# Designing an antibody against the atr1 carrier domain

The target is the carrier domain of the non-reducing polyketide synthase atr1 from Stereocaulon alpinum.

Target sequence: NGAAKKLKSLIASYVGIAEDAISDDANIADLGVDSLAATELADEISNDFAKEIDGGELPMMTFGELCRIVAPEMAAK

Starting antibody Fv, numbered sequentially along each chain: VH: EVQLLESGPGLVKPSQTLSLTCTVSGGPISRRLVQWSWIRQHPGKGLEWIGYIFYDRSTNYNPSLKSRVAMSVDTSKNQFSLTLSSVTAADTAVYYCARGSKVLKYLGIWGQGTLVTVSS VL: DIQMTQSPSSLSASVGDRVTIACRASQSIGDDLNWYQQKPGKAPKLLIYAADSLQSGVPSRFSGSGSGTDFTLTISSVRPEDFATYFCQQEDDSSATFGQGTKVDIK

The predicted pose of the binder on its target:
Amino acid sequence: NGAAKKLKSLIASYVGIAEDAISDDANIADLGVDSLAATELADEISNDFAKEIDGGELPMMTFGELCRIVAPEMAAK
Amino acid sequence: EVQLLESGPGLVKPSQTLSLTCTVSGGPISRRLVQWSWIRQHPGKGLEWIGYIFYDRSTNYNPSLKSRVAMSVDTSKNQFSLTLSSVTAADTAVYYCARGSKVLKYLGIWGQGTLVTVSS
Amino acid sequence: DIQMTQSPSSLSASVGDRVTIACRASQSIGDDLNWYQQKPGKAPKLLIYAADSLQSGVPSRFSGSGSGTDFTLTISSVRPEDFATYFCQQEDDSSATFGQGTKVDIK
Repeated sequence: NGAAKKLKSLIASYVGIAEDAISDDANIADLGVDSLAATELADEISNDFAKEIDGGELPMMTFGELCRIVAPEMAAK
Repeated sequence: EVQLLESGPGLVKPSQTLSLTCTVSGGPISRRLVQWSWIRQHPGKGLEWIGYIFYDRSTNYNPSLKSRVAMSVDTSKNQFSLTLSSVTAADTAVYYCARGSKVLKYLGIWGQGTLVTVSS
Repeated sequence: DIQMTQSPSSLSASVGDRVTIACRASQSIGDDLNWYQQKPGKAPKLLIYAADSLQSGVPSRFSGSGSGTDFTLTISSVRPEDFATYFCQQEDDSSATFGQGTKVDIK
């Protein structure tokens, strides 16, 4: 929950959209994250969650997939 | 993984300028939504925010210290720096640099801190 | 300028006790309130952000609550490793302010 809110805040700020517009099945690239923003966003996520996220792979993920990587306990359900 | 390390003289004489540098490793300093921050802690007391600087060199300083504080960024060395002028014994403290998030509004990564003593 | 006041300044607790620390802001700050833990000789570590959100890797015995001006950090069952000083902190567009800290001694 806190992890998902944090991720939404980061994505929304880099793209300029509302957090409410980000659903679990939203593709990150479709939200407007270009390659430069993806690199910076991946760095922010990696530092805040202590997880390695590849900026090249990030745009190909859905938001739900990203959440499962950074918060595996949520995915275990 | 980003790590921060403070460096600078541990002893400064009254009326002189205190100068500290924070070296950023594991990631570039060139991040537009990161607040490169300085915080200090007086012996046996609480934390006092000094200010932050963005990669574009815009700054925000604690109003109580603003007349004596300056910060800078050196992107070629991946460092940011603090100067505090006209120091007195009241400026003796452990100084921390920290990586803050403009978006998340917290200080997520901190350096280990360096003690600066102001004494004759 | 926003002032943050913590209470109590210090407390002693036994392992297993419920510990509650209060933080009061001099004016409403919404939910923009963070909690940090600092052990002797170490830098502060973020525990709670946005009043009630747990940072990654922080044990679930820590929780935060409150909004506006009155905030609480709770440790539901204190462990020996929770001996530390706890700080609340707010951040707005122009400044950041910490509370004076609460020292928790574990008996």

All structures and binding effects described here are computed predictions rather than measurements.

## CDR-H3 and the light-chain framework

The mutant heavy-chain L104->A / light-chain Y49->E is predicted to bind far worse than the starting design. Originally, L104 rests against target K6 and L10, while Y49 lies along K6 and hydrogen-bonds to the backbone of target G2. The mutant cannot be placed reliably on the target. Both changes remove hydrophobic surface around K6, a plausible cause, though their effects cannot be separated.

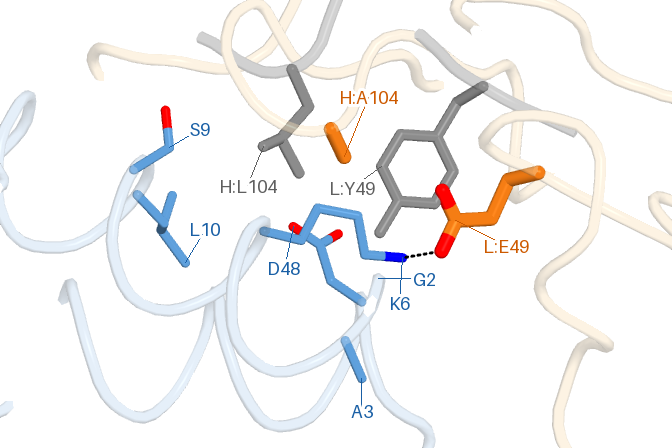
Heavy-chain L104->A / light-chain Y49->E near target G2, K6 and L10, with old side chains in gray, new ones in orange and target residues in blue. Only one of the repeated predictions is pictured each time, with dashes for its possible hydrogen bonds; the text goes by what most predictions agree on, which may be fewer bonds.

With heavy-chain P28->S / light-chain Y49->H, the modelled interaction gets much weaker, and no dependable binding mode emerges. P28 only grazes target D43, but proline may stiffen CDR-H1. Histidine is shorter than tyrosine and may not reproduce the contacts of Y49 with target G2 and K6. Either change could be responsible.

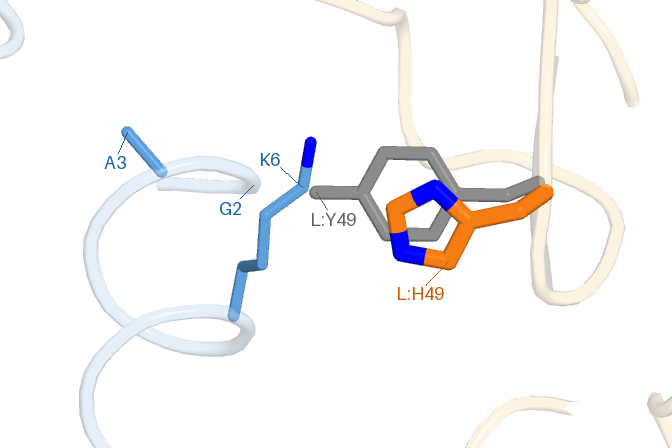
Light-chain Y49->H, overlaid on the earlier design's pose, beside target G2, A3 and K6.

Heavy-chain Y106->D ranks far worse. The tyrosine hydrogen-bonds to target K6 and D48 and also leans against K6, whereas the aspartate mutant has no well-defined placement. Aspartate could in principle pair with the lysine, but it lacks the reach and broad surface of the ring and brings negative charge toward D48.

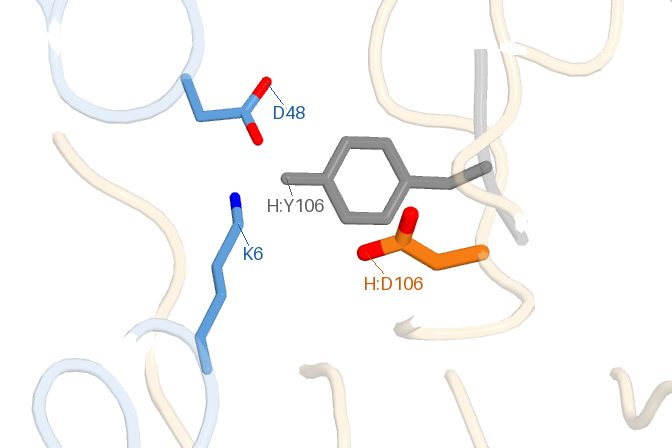
Heavy-chain Y106->D with target K6 and D48.

## The heavy-chain loops on the target helices

Heavy-chain L33->H is predicted to bind far better and becomes the current lead. The leucine sits against target S13 and Y14, yet the histidine makes no consistent contact. The differences appear elsewhere: heavy-chain R31 gains packing and a salt bridge with target E44, and heavy-chain L104 trades target L10 for F49. A polar side chain may let the loops settle differently on this partly acidic surface, but the contacts at position 33 do not explain the gain.

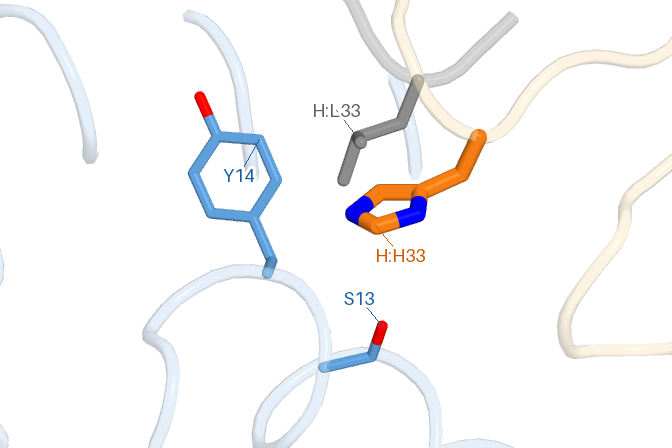
Heavy-chain L33->H next to target S13 and Y14.

Heavy-chain L104->F underperforms badly in silico. In the current lead, the leucine nestles among target K6, D48 and F49, and its backbone hydrogen-bonds to K6. With phenylalanine, the complex is no longer modelled with confidence. Since both residues are hydrophobic, the site probably selects for size and shape as well.

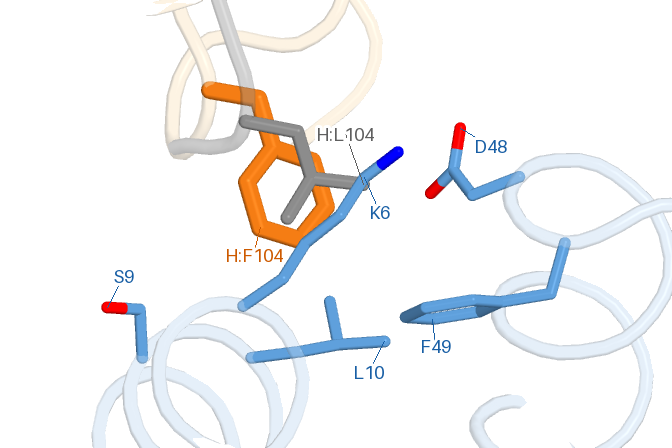
Heavy-chain L104->F among target K6, L10, D48 and F49.

The mutant heavy-chain G108->R / light-chain I29->V ranks better, and both changes are carried forward. Where glycine offered no contact, R108 hydrogen-bonds to the backbone of target N47 and lies against D48 and A50. Arginine suits such a helix end, where backbone carbonyls are often exposed. Heavy-chain H33 now hydrogen-bonds to target S13 and E44, and heavy-chain R32 pairs with E40, while R31 loses its salt bridges to E40 and E44. Light-chain position 29 stays off the target, so R108 is the likelier contributor, although it is not tested alone.

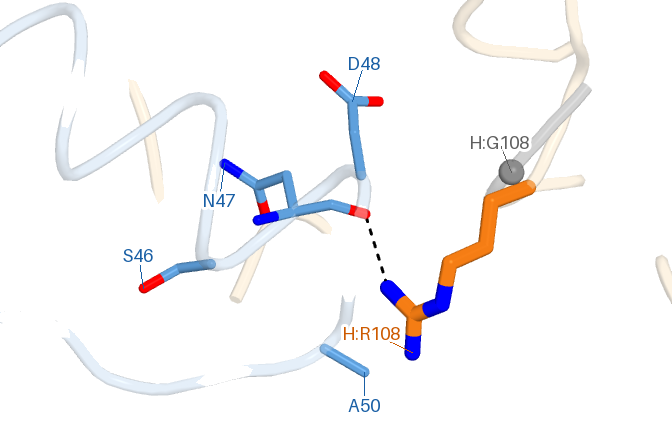
Heavy-chain G108->R beside target N47, D48 and A50.

Heavy-chain V103->T / R108->H is expected to hurt severely, and its docking is uncertain. Threonine puts a hydroxyl where valine meets target S9 and the nonpolar L10. Histidine is shorter than arginine and mostly neutral, so it may not reach the backbone of target N47. The loss could come from either change or both.

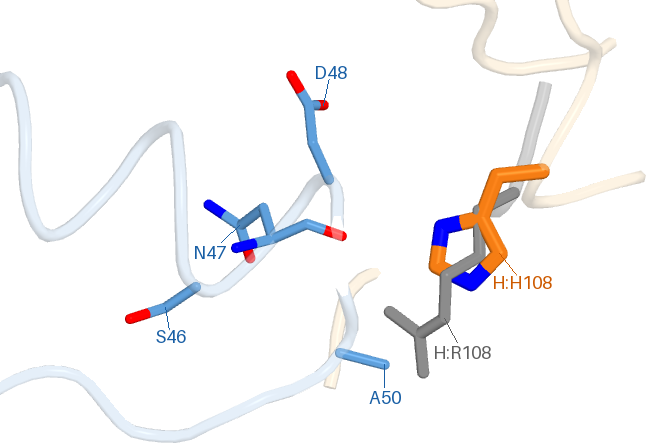
Heavy-chain R108->H with target N47, D48 and A50.

## Around target K6, D48 and F49

For heavy-chain L104->E / light-chain Y49->L, predicted binding is far worse, with no trustworthy arrangement of the complex. In the current lead, L104 touches target K6, L10, D48 and F49, and light-chain Y49 covers target A3, K6 and F49. Glutamate would bring a charge into this largely nonpolar cluster, close to the like-charged D48. Leucine at position 49 keeps hydrophobicity but gives up the flat ring.

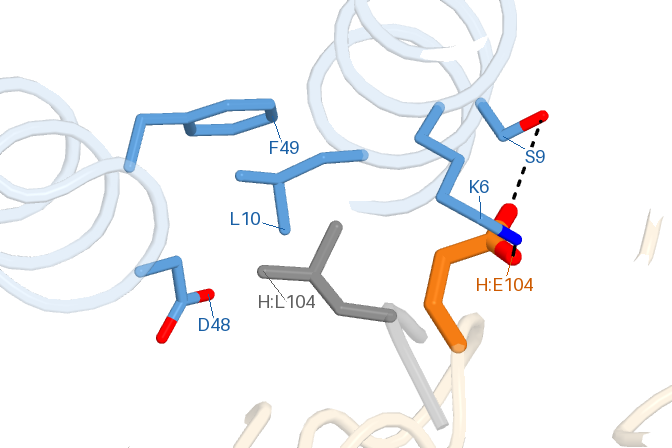
Heavy-chain L104->E among target K6, L10, D48 and F49.

Heavy-chain L104->S / light-chain Y49->K also ranks far worse and yields no convincing complex. Serine is probably too small and polar to fill the leucine's site, and lysine would place a positive charge beside target K6. Every replacement tried at these positions fares poorly, but Y49 is never changed alone, so its own importance is less certain.

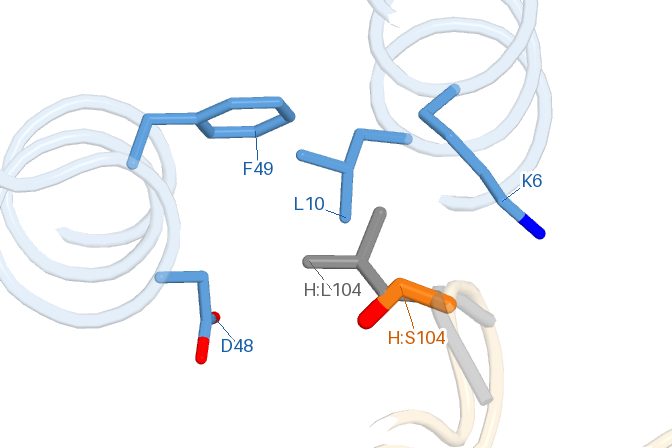
Heavy-chain L104->S, superimposed on the earlier design's pose, with target K6, L10, D48 and F49.

The modelled interaction gets weaker with light-chain Q55->V. The glutamine hydrogen-bonds to the backbone of target D48, whereas valine makes no lasting contact. A short hydrocarbon side chain cannot supply that bond, which likely accounts for the decline.

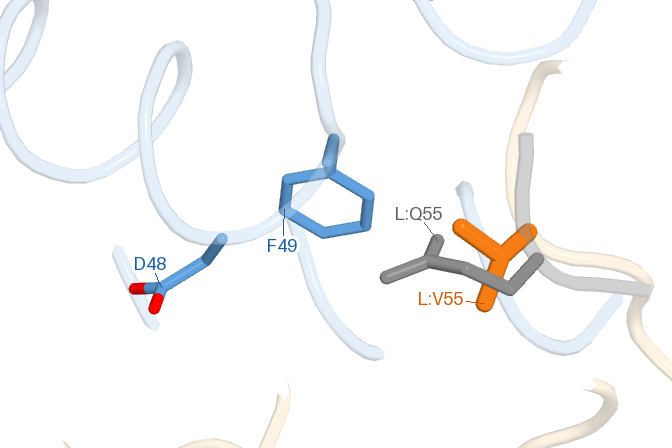
Light-chain Q55->V near target D48 and F49.

Heavy-chain R99->N / V103->M is predicted to bind much worse than the current lead. R99 lies against target N47 and forms a salt bridge with D48, while V103 contacts target S9 and L10. The mutant's position on the target is unresolved. Asparagine removes the charge and methionine lengthens a compact side chain, and either could disturb the seating of CDR-H3.

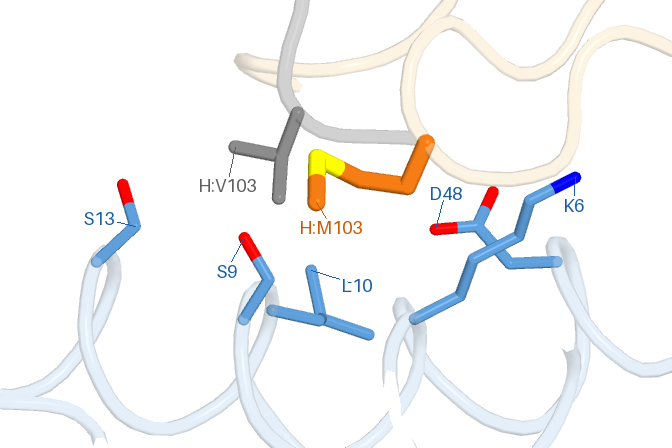
Heavy-chain V103->M with target K6, S9, L10 and S13.

The mutant heavy-chain R57->G / light-chain Q55->R underperforms by a wide margin in silico. At position 55, arginine loses the glutamine's bond to the target D48 backbone and merely brushes A50. As with valine, that bond goes missing, which suggests that hydrogen-bond donors help only with suitable geometry. Heavy-chain position 57 has no persistent contact before or after, though glycine could loosen CDR-H2 and add to the loss.

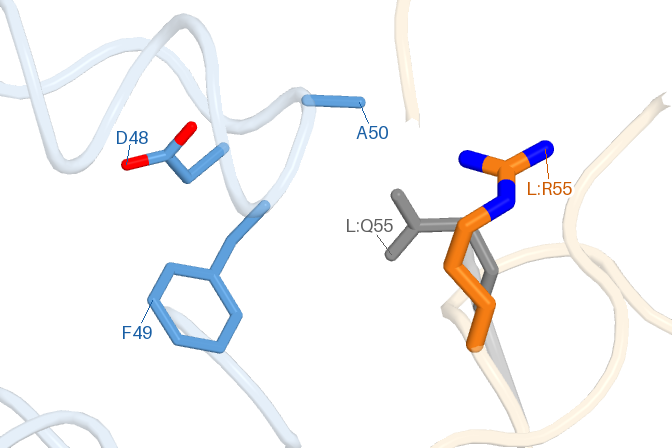
Light-chain Q55->R beside target D48, F49 and A50.

## Charged residues in CDR-H1 and CDR-L1

Heavy-chain R32->Y / Y106->K ranks far worse, and the prediction settles on no reliable pose. In the current lead, R32 rests on target Y14 and forms a salt bridge with E40. Y106 now lies against target D48 and hydrogen-bonds to its backbone. Lysine might seem a good partner for D48, but like aspartate it removes the aromatic ring. This pair alone cannot show which change matters more.

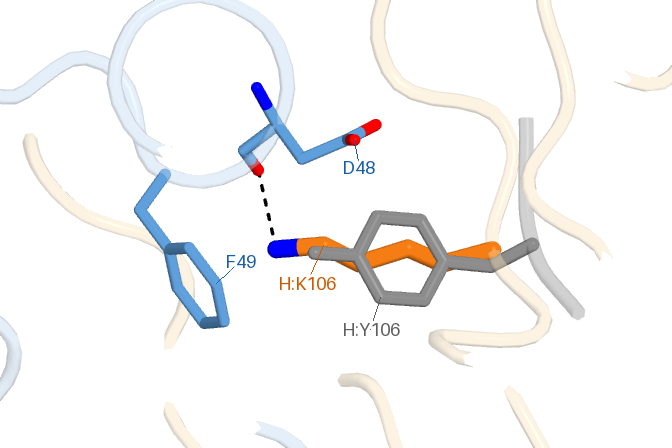
Heavy-chain Y106->K near target D48 and F49.

Heavy-chain R32->N is expected to hurt binding. Short, neutral asparagine keeps neither the salt bridge to target E40 nor the packing on Y14. Heavy-chain R31 picks up target E44, but H33 loses its bond to target S13, and L104 slips off L10. Arginine seems to serve twice here, supplying both a charge and a long surface to lay against the ring.

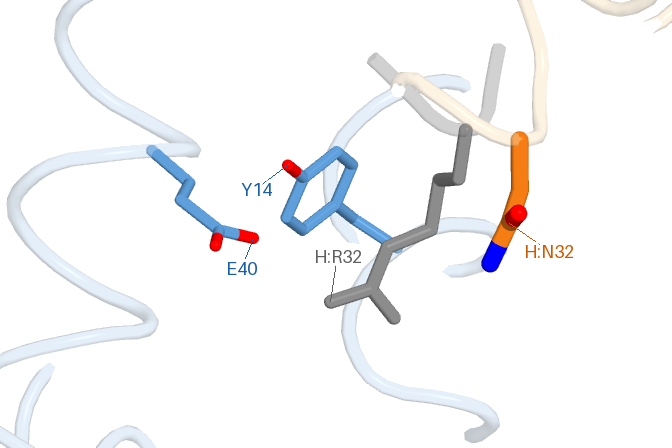
Heavy-chain R32->N with target Y14 and E40.

With light-chain D32->A, the modelled interaction gets far weaker. The aspartate forms a salt bridge with target K6, which alanine cannot do. Light-chain E91 takes up the lysine instead, while heavy-chain H33 loses its hold on target E44 and R108 comes away from D48. The substitute bridge apparently does not compensate, suggesting that the placement of the negative charge matters.

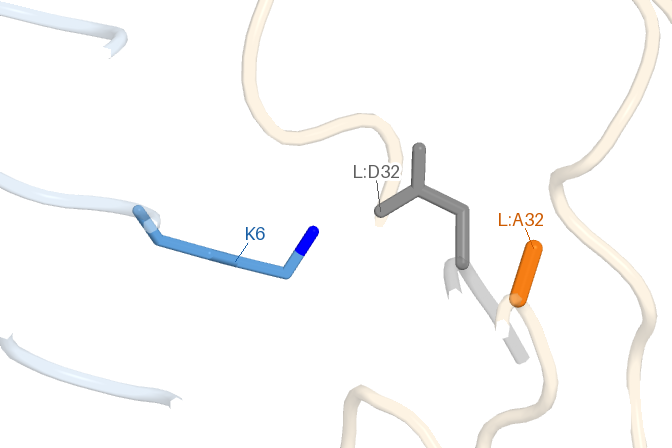
Light-chain D32->A next to target K6.

On its own, heavy-chain R32->Y is predicted to bind worse. Tyrosine only skims target S13, giving up the arginine's contacts with Y14 and E40. Heavy-chain R31 and R99 gain salt bridges to target E44, but Y106 and R108 stop packing against D48. Bulk therefore seems no substitute for arginine's charge and reach. The decline is milder than with R32->Y / Y106->K, implying that Y106->K carries a cost of its own.

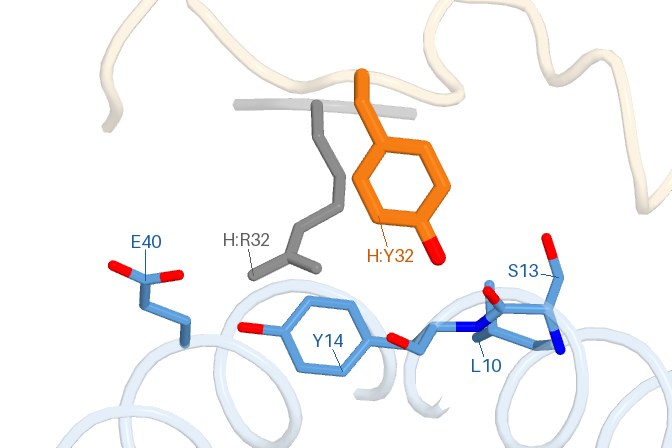
Heavy-chain R32->Y among target L10, S13, Y14 and E40.

## Polar positions near target E44, G2 and K5

Heavy-chain S101->N / light-chain S53->T outperforms the current lead in silico and replaces it. S101 has no steady partner, whereas the longer asparagine reaches target E44 with a hydrogen bond. At light-chain position 53, a bond to the backbone of target G2 gives way to packing against that residue, plausibly helped by threonine's methyl group. Heavy-chain H33 also gains a hydrogen bond to target Y14. Neither change can be credited separately.

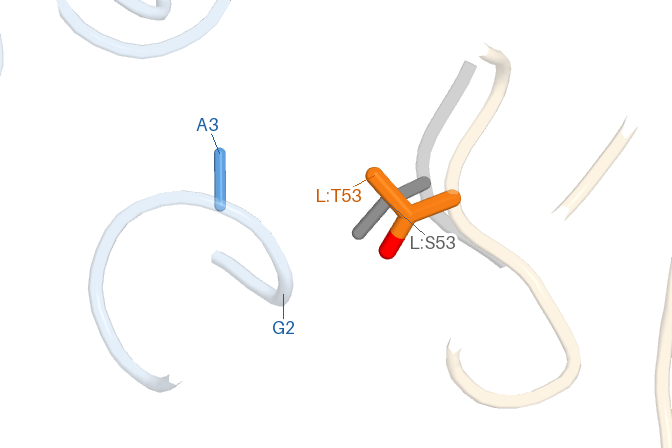
Light-chain S53->T beside target G2 and A3.

Light-chain D31->S leaves predicted binding about the same and is not adopted. The aspartate has only glancing contact with target K5, and serine has none that persists. Unlike its neighbour D32, this acidic residue appears to contribute little.

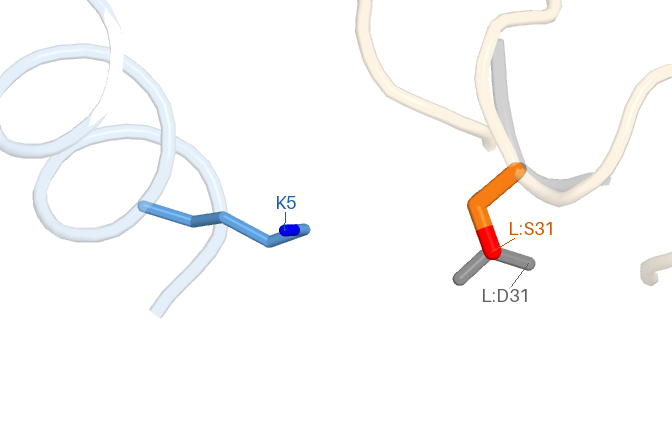
Light-chain D31->S near target K5.

## The assembled interface

The best design overall carries heavy-chain L33->H / S101->N / G108->R and light-chain I29->V / S53->T. It ranks far better than the starting design, and its interface is predicted with confidence.

Final sequence: VH: EVQLLESGPGLVKPSQTLSLTCTVSGGPISRRHVQWSWIRQHPGKGLEWIGYIFYDRSTNYNPSLKSRVAMSVDTSKNQFSLTLSSVTAADTAVYYCARGNKVLKYLRIWGQGTLVTVSS VL: DIQMTQSPSSLSASVGDRVTIACRASQSVGDDLNWYQQKPGKAPKLLIYAADTLQSGVPSRFSGSGSGTDFTLTISSVRPEDFATYFCQQEDDSSATFGQGTKVDIK

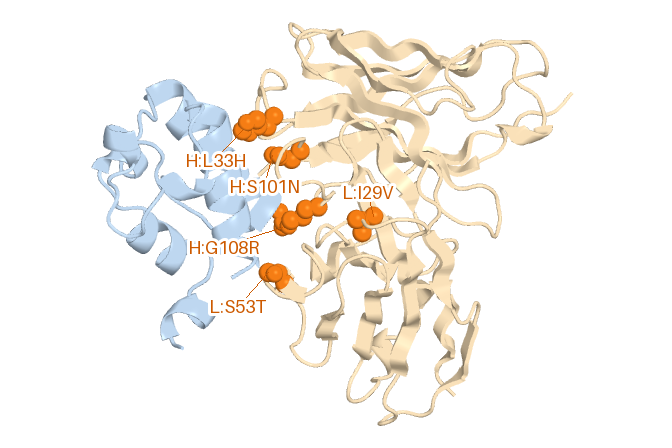
The whole final complex, with the target in pale blue, the binder in pale orange and side chains that differ from the start as orange spheres.

The predictions favor a nonpolar centre with precisely placed polar partners around it. Heavy-chain L104 fits among target K6, L10, D48 and F49, where even phenylalanine is poorly tolerated. Heavy-chain V103 and light-chain Y49 flank it and are best retained, although that evidence comes only from paired changes. Target K6 is best met by the negative charge of light-chain D32.

Around target N47 and D48, the models favor the aromatic ring of heavy-chain Y106, arginines at heavy-chain 99 and 108, and the amide of light-chain Q55. Target Y14 and E40 suit the long, positive heavy-chain R32. Target E44 takes hydrogen bonds from heavy-chain H33 and N101, with H33 also reaching S13 and Y14. At the rim, light-chain T53 rests on target G2, and light-chain position 31 tolerates serine.

The predictions argue against resizing or charging heavy-chain L104, replacing Y106 with either charge, neutralizing heavy-chain R32 or light-chain D32, and giving up the backbone hydrogen bond made by light-chain Q55.